Interviewer: The target is UPF0250 protein MESMUL_06280 from Sutterellaceae: MASSDSEKLLKFPSLFPIKVVGVAREGFTSEIHACVLDLVPDFDPESLENRLSSKGNYQSVTVRVIAQSQEHLDQIYLALNKIDGVKFIL

The starting nanobody, numbered sequentially like the target, is: QVQLQESGGGLEQPGGSLRLSCATSGVTLSDTNMGWYRQAPGKQRELVATFYVTGRTKYADFVEGRFTISRDNAKNTVYLQMNGLRPEDTAVYYCHAEVFDDEELIKLDYWGQGTQVTVSS

Structure prediction before any mutation:
Amino acid sequence: MASSDSEKLLKFPSLFPIKVVGVAREGFTSEIHACVLDLVPDFDPESLENRLSSKGNYQSVTVRVIAQSQEHLDQIYLALNKIDGVKFIL
Amino acid sequence: QVQLQESGGGLEQPGGSLRLSCATSGVTLSDTNMGWYRQAPGKQRELVATFYVTGRTKYADFVEGRFTISRDNAKNTVYLQMNGLRPEDTAVYYCHAEVFDDEELIKLDYWGQGTQVTVSS
């Protein structure tokens, strides 16, 4: 079966939901917010969602960003991966 | 509960073919990265092929175009078609699932019990 159309035809500008999962810590959400705001100045902070894992050891922060190009989206992913405590990004 | 059950291994001659099957339960294949690994005696387990959620596939260099990973979502089954078998392909082949646990926010690796592939020298 062929891969999904999203892999073949990414269109920009477009809204991308990005879930960042990391070790739970004070400041994790605010660092992600600052990182995103630096790269996406029109980011809506009200759209930011966060949640702790059931045991509290991990947290996820979901940001919904309008990326202008593949290069812009790659920059966002790269910057988010550098934040201390990030384990993976979906 | 995630369960992976391999089948289709056996004894083959060089140049022969085998099709490995991995019956899955407790996963949604369209949301799960699936793969095949192998382990020969005295060696570490090594990646053979991956089928990503996106539909992309990757193969280890030693596959050299001889193997094909595929999936059948309706049957909850992942396959490895192995052609051009060589004695060095002799190993236990393991099905692998990388499952995101949304409750614990972790990635979990699940393994089947393995199926033996033996290629005579």

Designer: Every structure and binding outcome here is computed, not measured.

Interviewer: Does I106V retain, exceed or fall short of the starting template's binding?

Designer: It is predicted to retain it. Either CDR3 side chain rests against target Y58, so isoleucine's extra methyl seems dispensable. The template stays unchanged.

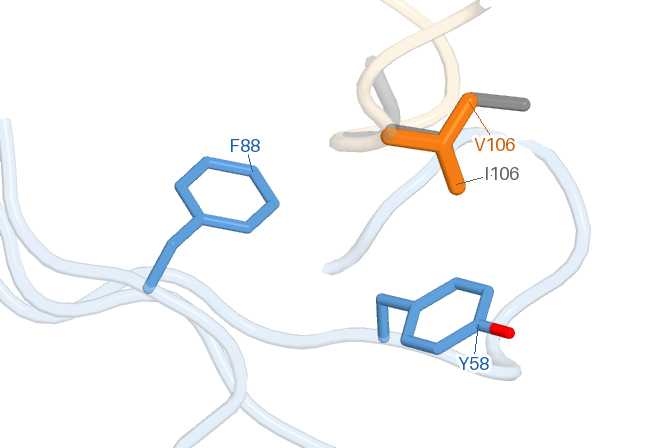
I106V near target Y58 and F88, with the old side chain gray, the new orange and target residues blue. Dashes in these pictures mark polar contacts in a single prediction; the text follows the consensus of the predictions, so the two can differ.

Interviewer: How does F100W affect the bound state?

Designer: It is predicted to destabilise it. F100, in CDR3, lies against target F88 and L90, whereas the variant has no reliable placement. Tryptophan may be too bulky for that hydrophobic patch.

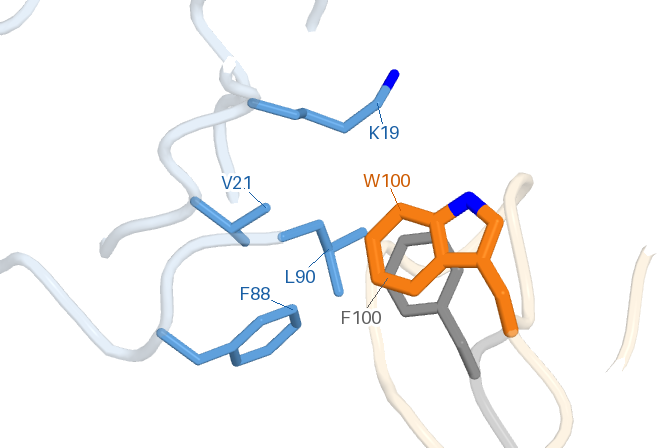
F100W near target K19, V21, F88 and L90.

Interviewer: How does G55E/L105E/K107G change affinity?

Designer: The prediction lowers it, leaving the binding position uncertain. In the template, CDR2's G55 grazes target E7, while in CDR3, L105 sits against target S53, Y58, Q59 and S60, and K107 against F88. Charge repulsion or lost packing could be responsible.

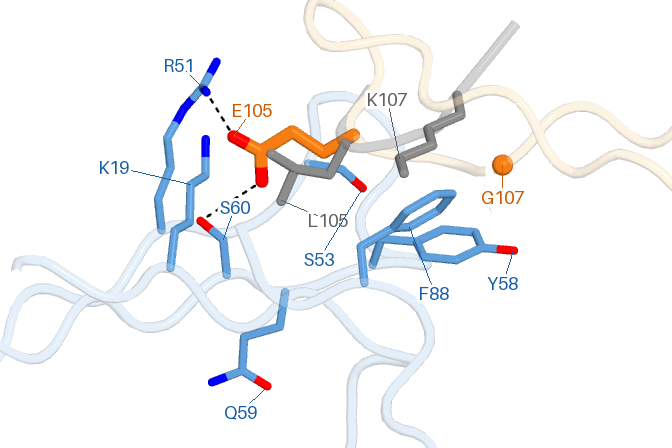
L105E/K107G near target S53, Y58, S60 and F88.

Interviewer: Does R56H match the template's binding?

Designer: It is expected to. Arginine at this CDR2 position has no stable partner. Histidine touches and hydrogen-bonds to target Q70, but binder E103 loses its packing against target S54. The template stays.

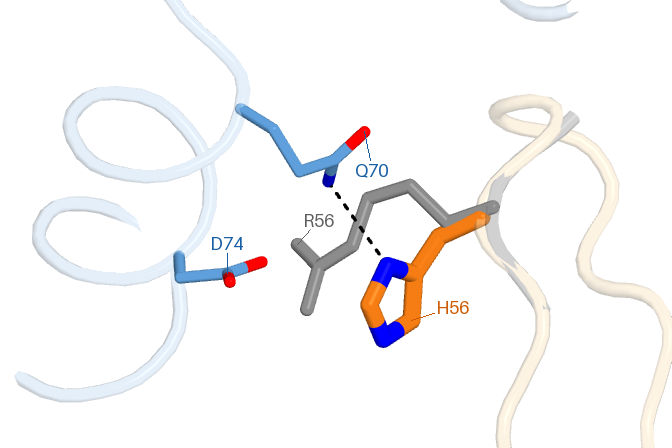
R56H near target Q70 and D74.

Interviewer: What does T54N/I106P/D109S do to the bound state?

Designer: It destabilises the modelled complex, and no convincing arrangement emerges. Binder T54 in CDR2 and D109 in CDR3 have no consistent contacts to lose. Proline might distort the loop beside target Y58, though no swap is isolated.

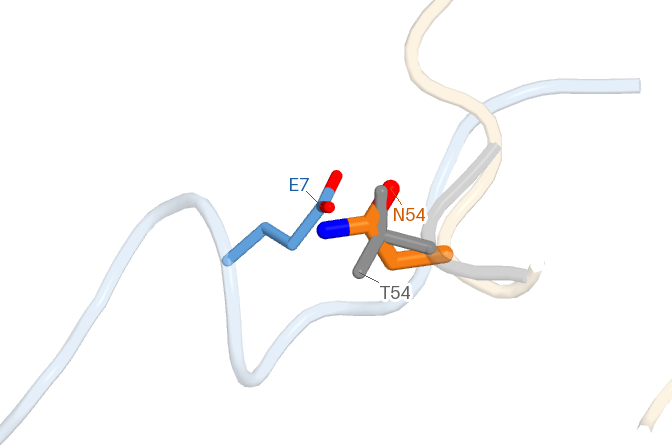
T54N near target E7.

Interviewer: And affinity with F100E/D102E/K107R?

Designer: Predicted to fall, with no dependable pose. Binder D102, in CDR3, holds target R51 through a salt bridge and a backbone hydrogen bond. The swaps at 102 and 107 preserve charge, so I suspect the glutamate facing hydrophobic target F88 and L90, without proof.

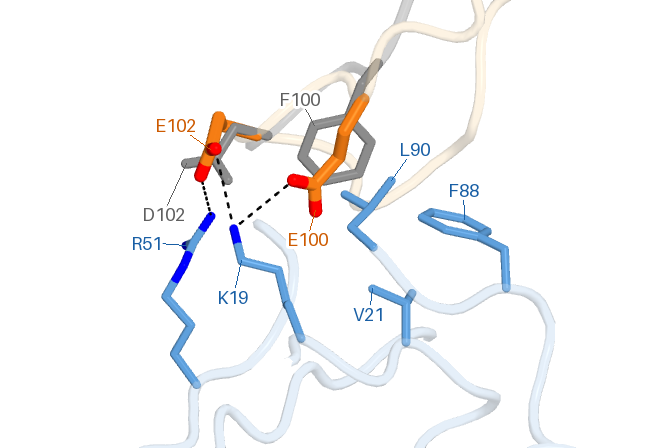
F100E/D102E near target R51, F88 and L90.

Interviewer: How does D102Y/L105H/K107W compare with the template?

Designer: Its predicted binding falls far short, and its placement is unresolved. It removes the charge pairing with target R51 and puts rings where flexible chains meet target Y58 and F88. Either could contribute.

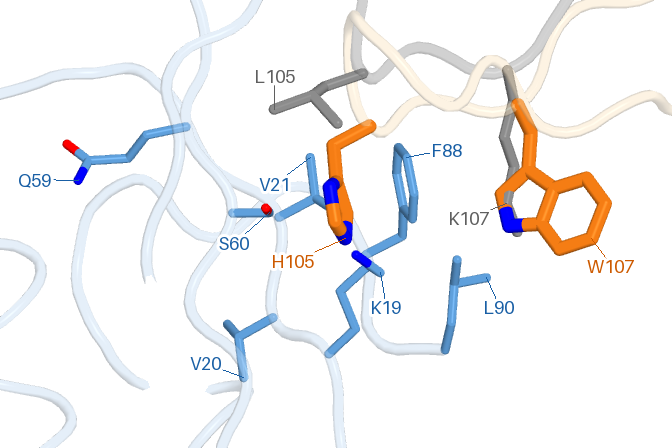
L105H/K107W near target Q59, S60 and F88.

Interviewer: What is the impact of F100V?

Designer: The bound state's predicted stability is essentially unaltered, so the template stays. Valine still reaches target F88 and L90, but the nanobody shifts. Binder V53 gains target L90, binder T54 gains target Y77, and binder R56 forms a salt bridge with target D74. That apparently offsets losing the D102 salt bridge to target R51 and the I106 contact with target Y58.

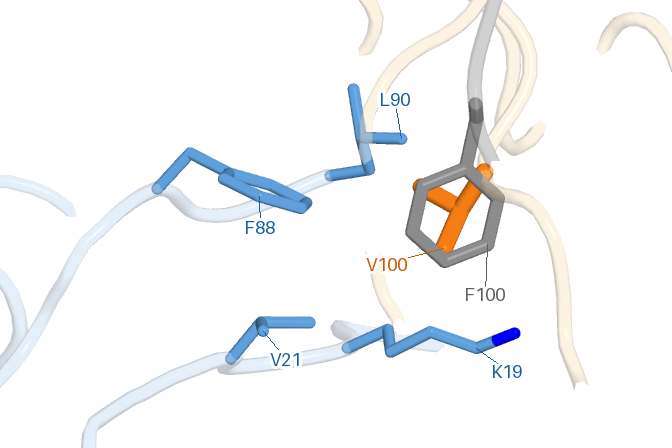
F100V near target V21, F88 and L90.

Interviewer: How does D102E/L105Q/I106V change affinity?

Designer: It probably lowers it, as the prediction finds no trustworthy pose. I106V is tolerated alone, which suggests the longer acid facing target R51 or the polar glutamine facing target Y58.

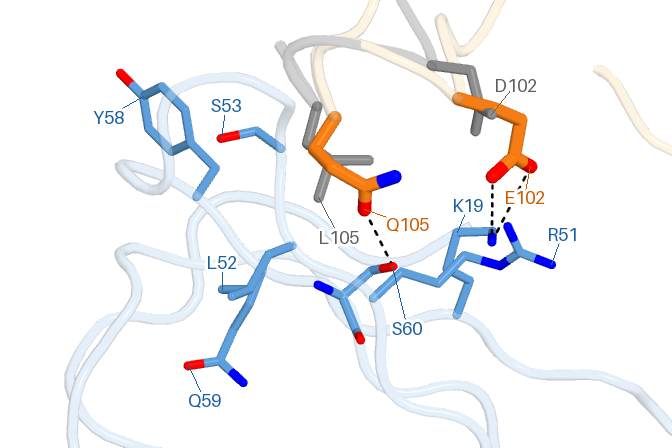
D102E/L105Q near target R51, S53 and Y58.

Interviewer: Does L105S/I106V/K107L retain binding?

Designer: It falls short in the prediction, without a clear docking position. Serine may be too small to cover leucine's patch around target Y58, but the change facing target F88 could also matter.

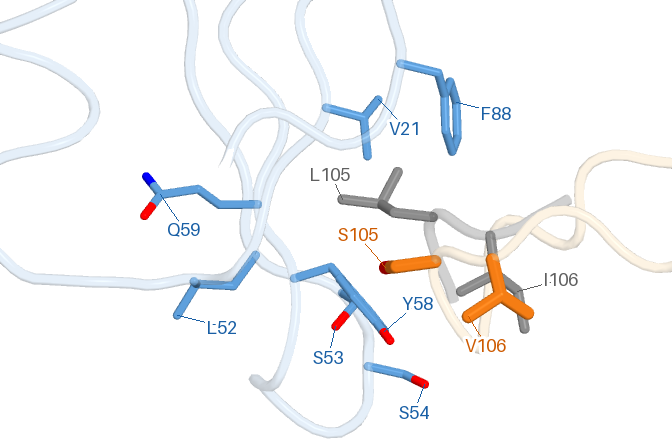
L105S/I106V near target S53, Y58 and F88.

Interviewer: How does the bound state respond to G55Q/D102V/L105F?

Designer: It is computed to be less stable, and its geometry is doubtful. Valine cannot pair with target R51, and the other swaps add bulk near target E7 and Y58. Their effects can't be separated.

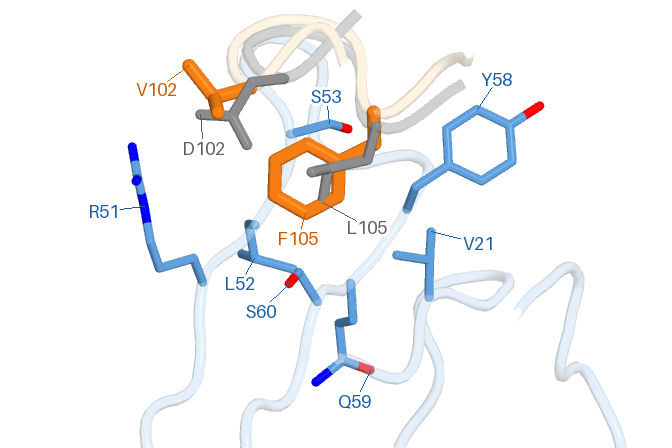
D102V/L105F near target R51, Y58 and S60.

Interviewer: What happens to affinity with D31E/R56Y/F100Y?

Designer: Predicted affinity rises greatly, and this becomes the template. Binder Y56 lies along the target helix at L73, D74 and Y77, hydrogen-bonding to D74. Tyrosine suits that mix of hydrophobic surface and acid. Binder Y100 keeps target F88 and L90 and adds K19 and V21. Position 31, in CDR1, still has no regular partner.

As the nanobody shifts, its CDR1 residue N33 hydrogen-bonds to the target I89 backbone and touches L90, and its CDR2 residue Y52 meets target Y77. Binder E103 loses packing against target S54. The tyrosines look important, but this variant can't divide the credit.

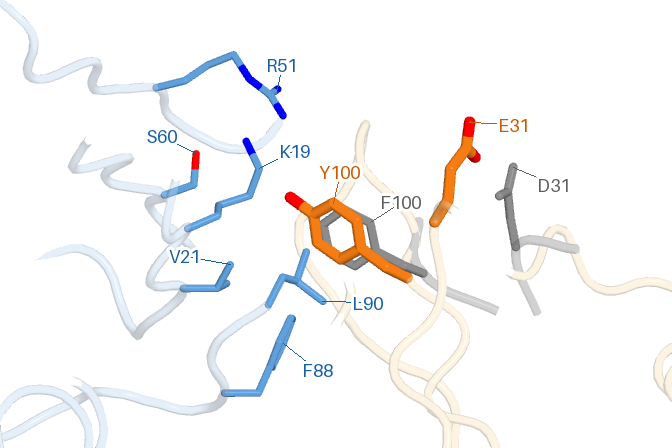
D31E/F100Y near target K19, V21, F88 and L90.

Interviewer: Does T32N retain this template's binding?

Designer: It is predicted to fall far short. Neither CDR1 residue steadily touches the target, yet binder T54 leaves target P17, and binder T57 loses its backbone hydrogen bond to target Q70. Threonine may support the loops, though the contacts don't establish why.

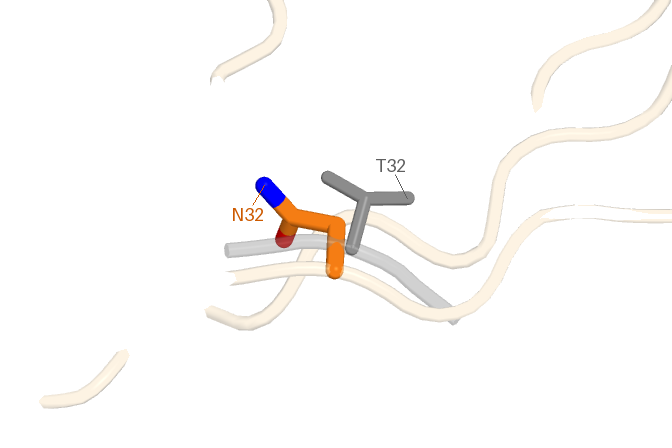
T32N, with no target residue close enough to draw.

Interviewer: How does Y56R affect the bound state?

Designer: It strongly destabilises it in the prediction. Arginine gives up the contacts with target L73, D74 and Y77, and the pose moves. Binder N33 loses target I89 and L90, and binder Y52 loses target Y77. Y56 therefore appears to anchor its neighbours too.

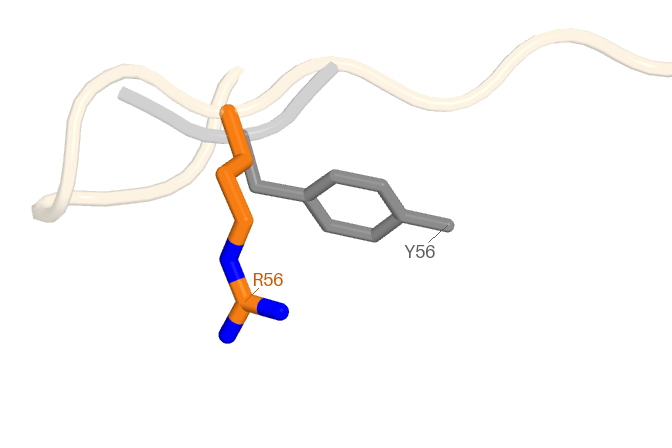
Y56R, with no target residue close enough to draw.

Interviewer: How does T54S change affinity?

Designer: It raises predicted affinity, and the swap joins the template. Serine keeps the hydrogen bond to target Y77 and the packing on P17, but drops I18, while binder L105 loses target L52. Removing a methyl may ease crowding, although the contacts alone don't explain the gain.

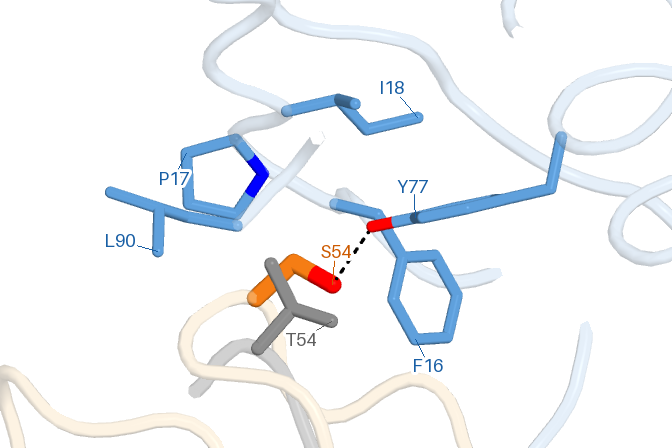
T54S near target P17, I18 and Y77.

Interviewer: Where does Y52R/Y56H/L105D stand against that template?

Designer: Far short in predicted binding. Binder R52 keeps target Y77 and L90 and hydrogen-bonds to the I89 backbone. Binder H56 keeps the hydrogen bond to target D74 but packs only against L73 and Y77. Binder D105 bonds to target S53 and N57 and keeps Y58, but leaves Q59 and S60.

In the shifted pose, binder Y100 trades target K19 and L90 for V21 and Y58. Binder D102 loses a salt bridge to target K19 and gains a backbone bond to target S54. The new hydrogen bonds apparently don't repay what is lost.

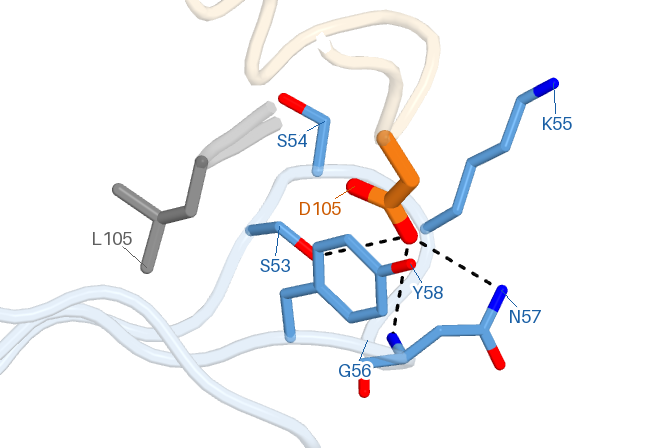
L105D near target S53, N57 and Y58.

Interviewer: And the bound state with Y56R, now alongside binder S54?

Designer: Again, the prediction is strongly destabilising. Arginine finds no lasting hold on the target helix, and binder N33 and Y52 lose the same contacts as before. Serine evidently doesn't compensate for the missing ring.

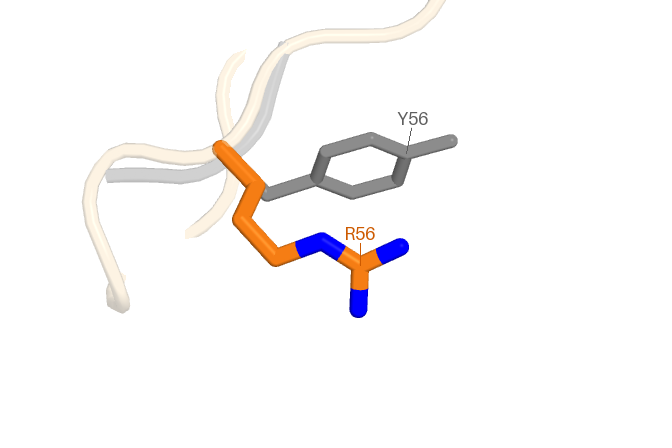
Y56R, with no target residue near enough to show.

Interviewer: How does N33L/Y52M/L105Y change affinity?

Designer: It lowers it sharply in the prediction. Binder L33 only brushes target L90, and its side chain cannot hydrogen-bond to the I89 backbone. Binder M52 keeps target Y77 but loses I89 and L90. Binder Y105 spreads across target V21, S53, Y58 and F88 and bonds to S60. Binder E104 gains target K55, while binder Y100 loses target K19. The weakened hold around target I89 plausibly outweighs the gains.

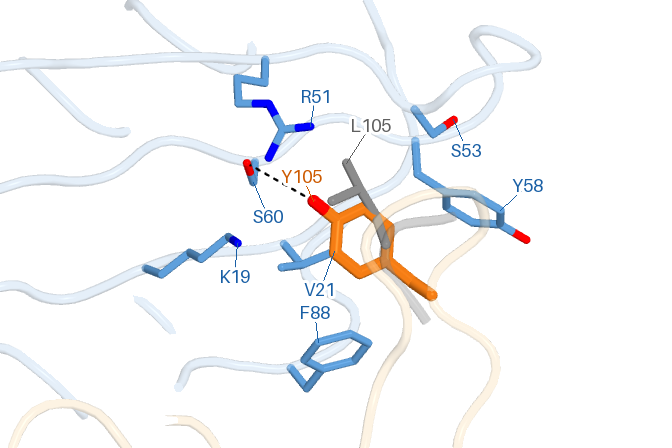
L105Y near target V21, Y58, S60 and F88.

Interviewer: Which design is best overall?

Designer: D31E/T54S/R56Y/F100Y, predicted to bind far better than the start, with a confidently modelled interface: QVQLQESGGGLEQPGGSLRLSCATSGVTLSETNMGWYRQAPGKQRELVATFYVSGYTKYADFVEGRFTISRDNAKNTVYLQMNGLRPEDTAVYYCHAEVYDDEELIKLDYWGQGTQVTVSS

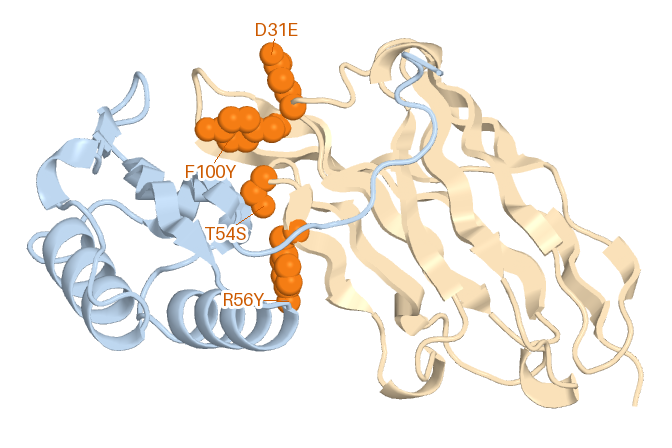
The final complex, with the target pale blue, the binder pale orange and changed side chains as orange spheres.

Interviewer: What does this target want from a binder?

Designer: The predictions favor tyrosine at binder 56 against target L73, D74 and Y77, and a small hydroxyl side chain at 54, bonded to target Y77. Binder N33 and Y52 supply an amide and a ring around target I89 and L90.

In CDR3, the best design has tyrosine at 100 over target F88 and L90, aspartate at 102 pairing with target K19 and R51, leucine at 105 against target Y58, and lysine at 107 against target F88. Binder E103 and E104 hydrogen-bond to target S54. Positions 33, 52, 102, 105 and 107 change only in combination, so those preferences are tentative.

The predictions argue against tryptophan at 100, asparagine at 32, arginine in place of Y56, and replacing several CDR3 contact residues at once.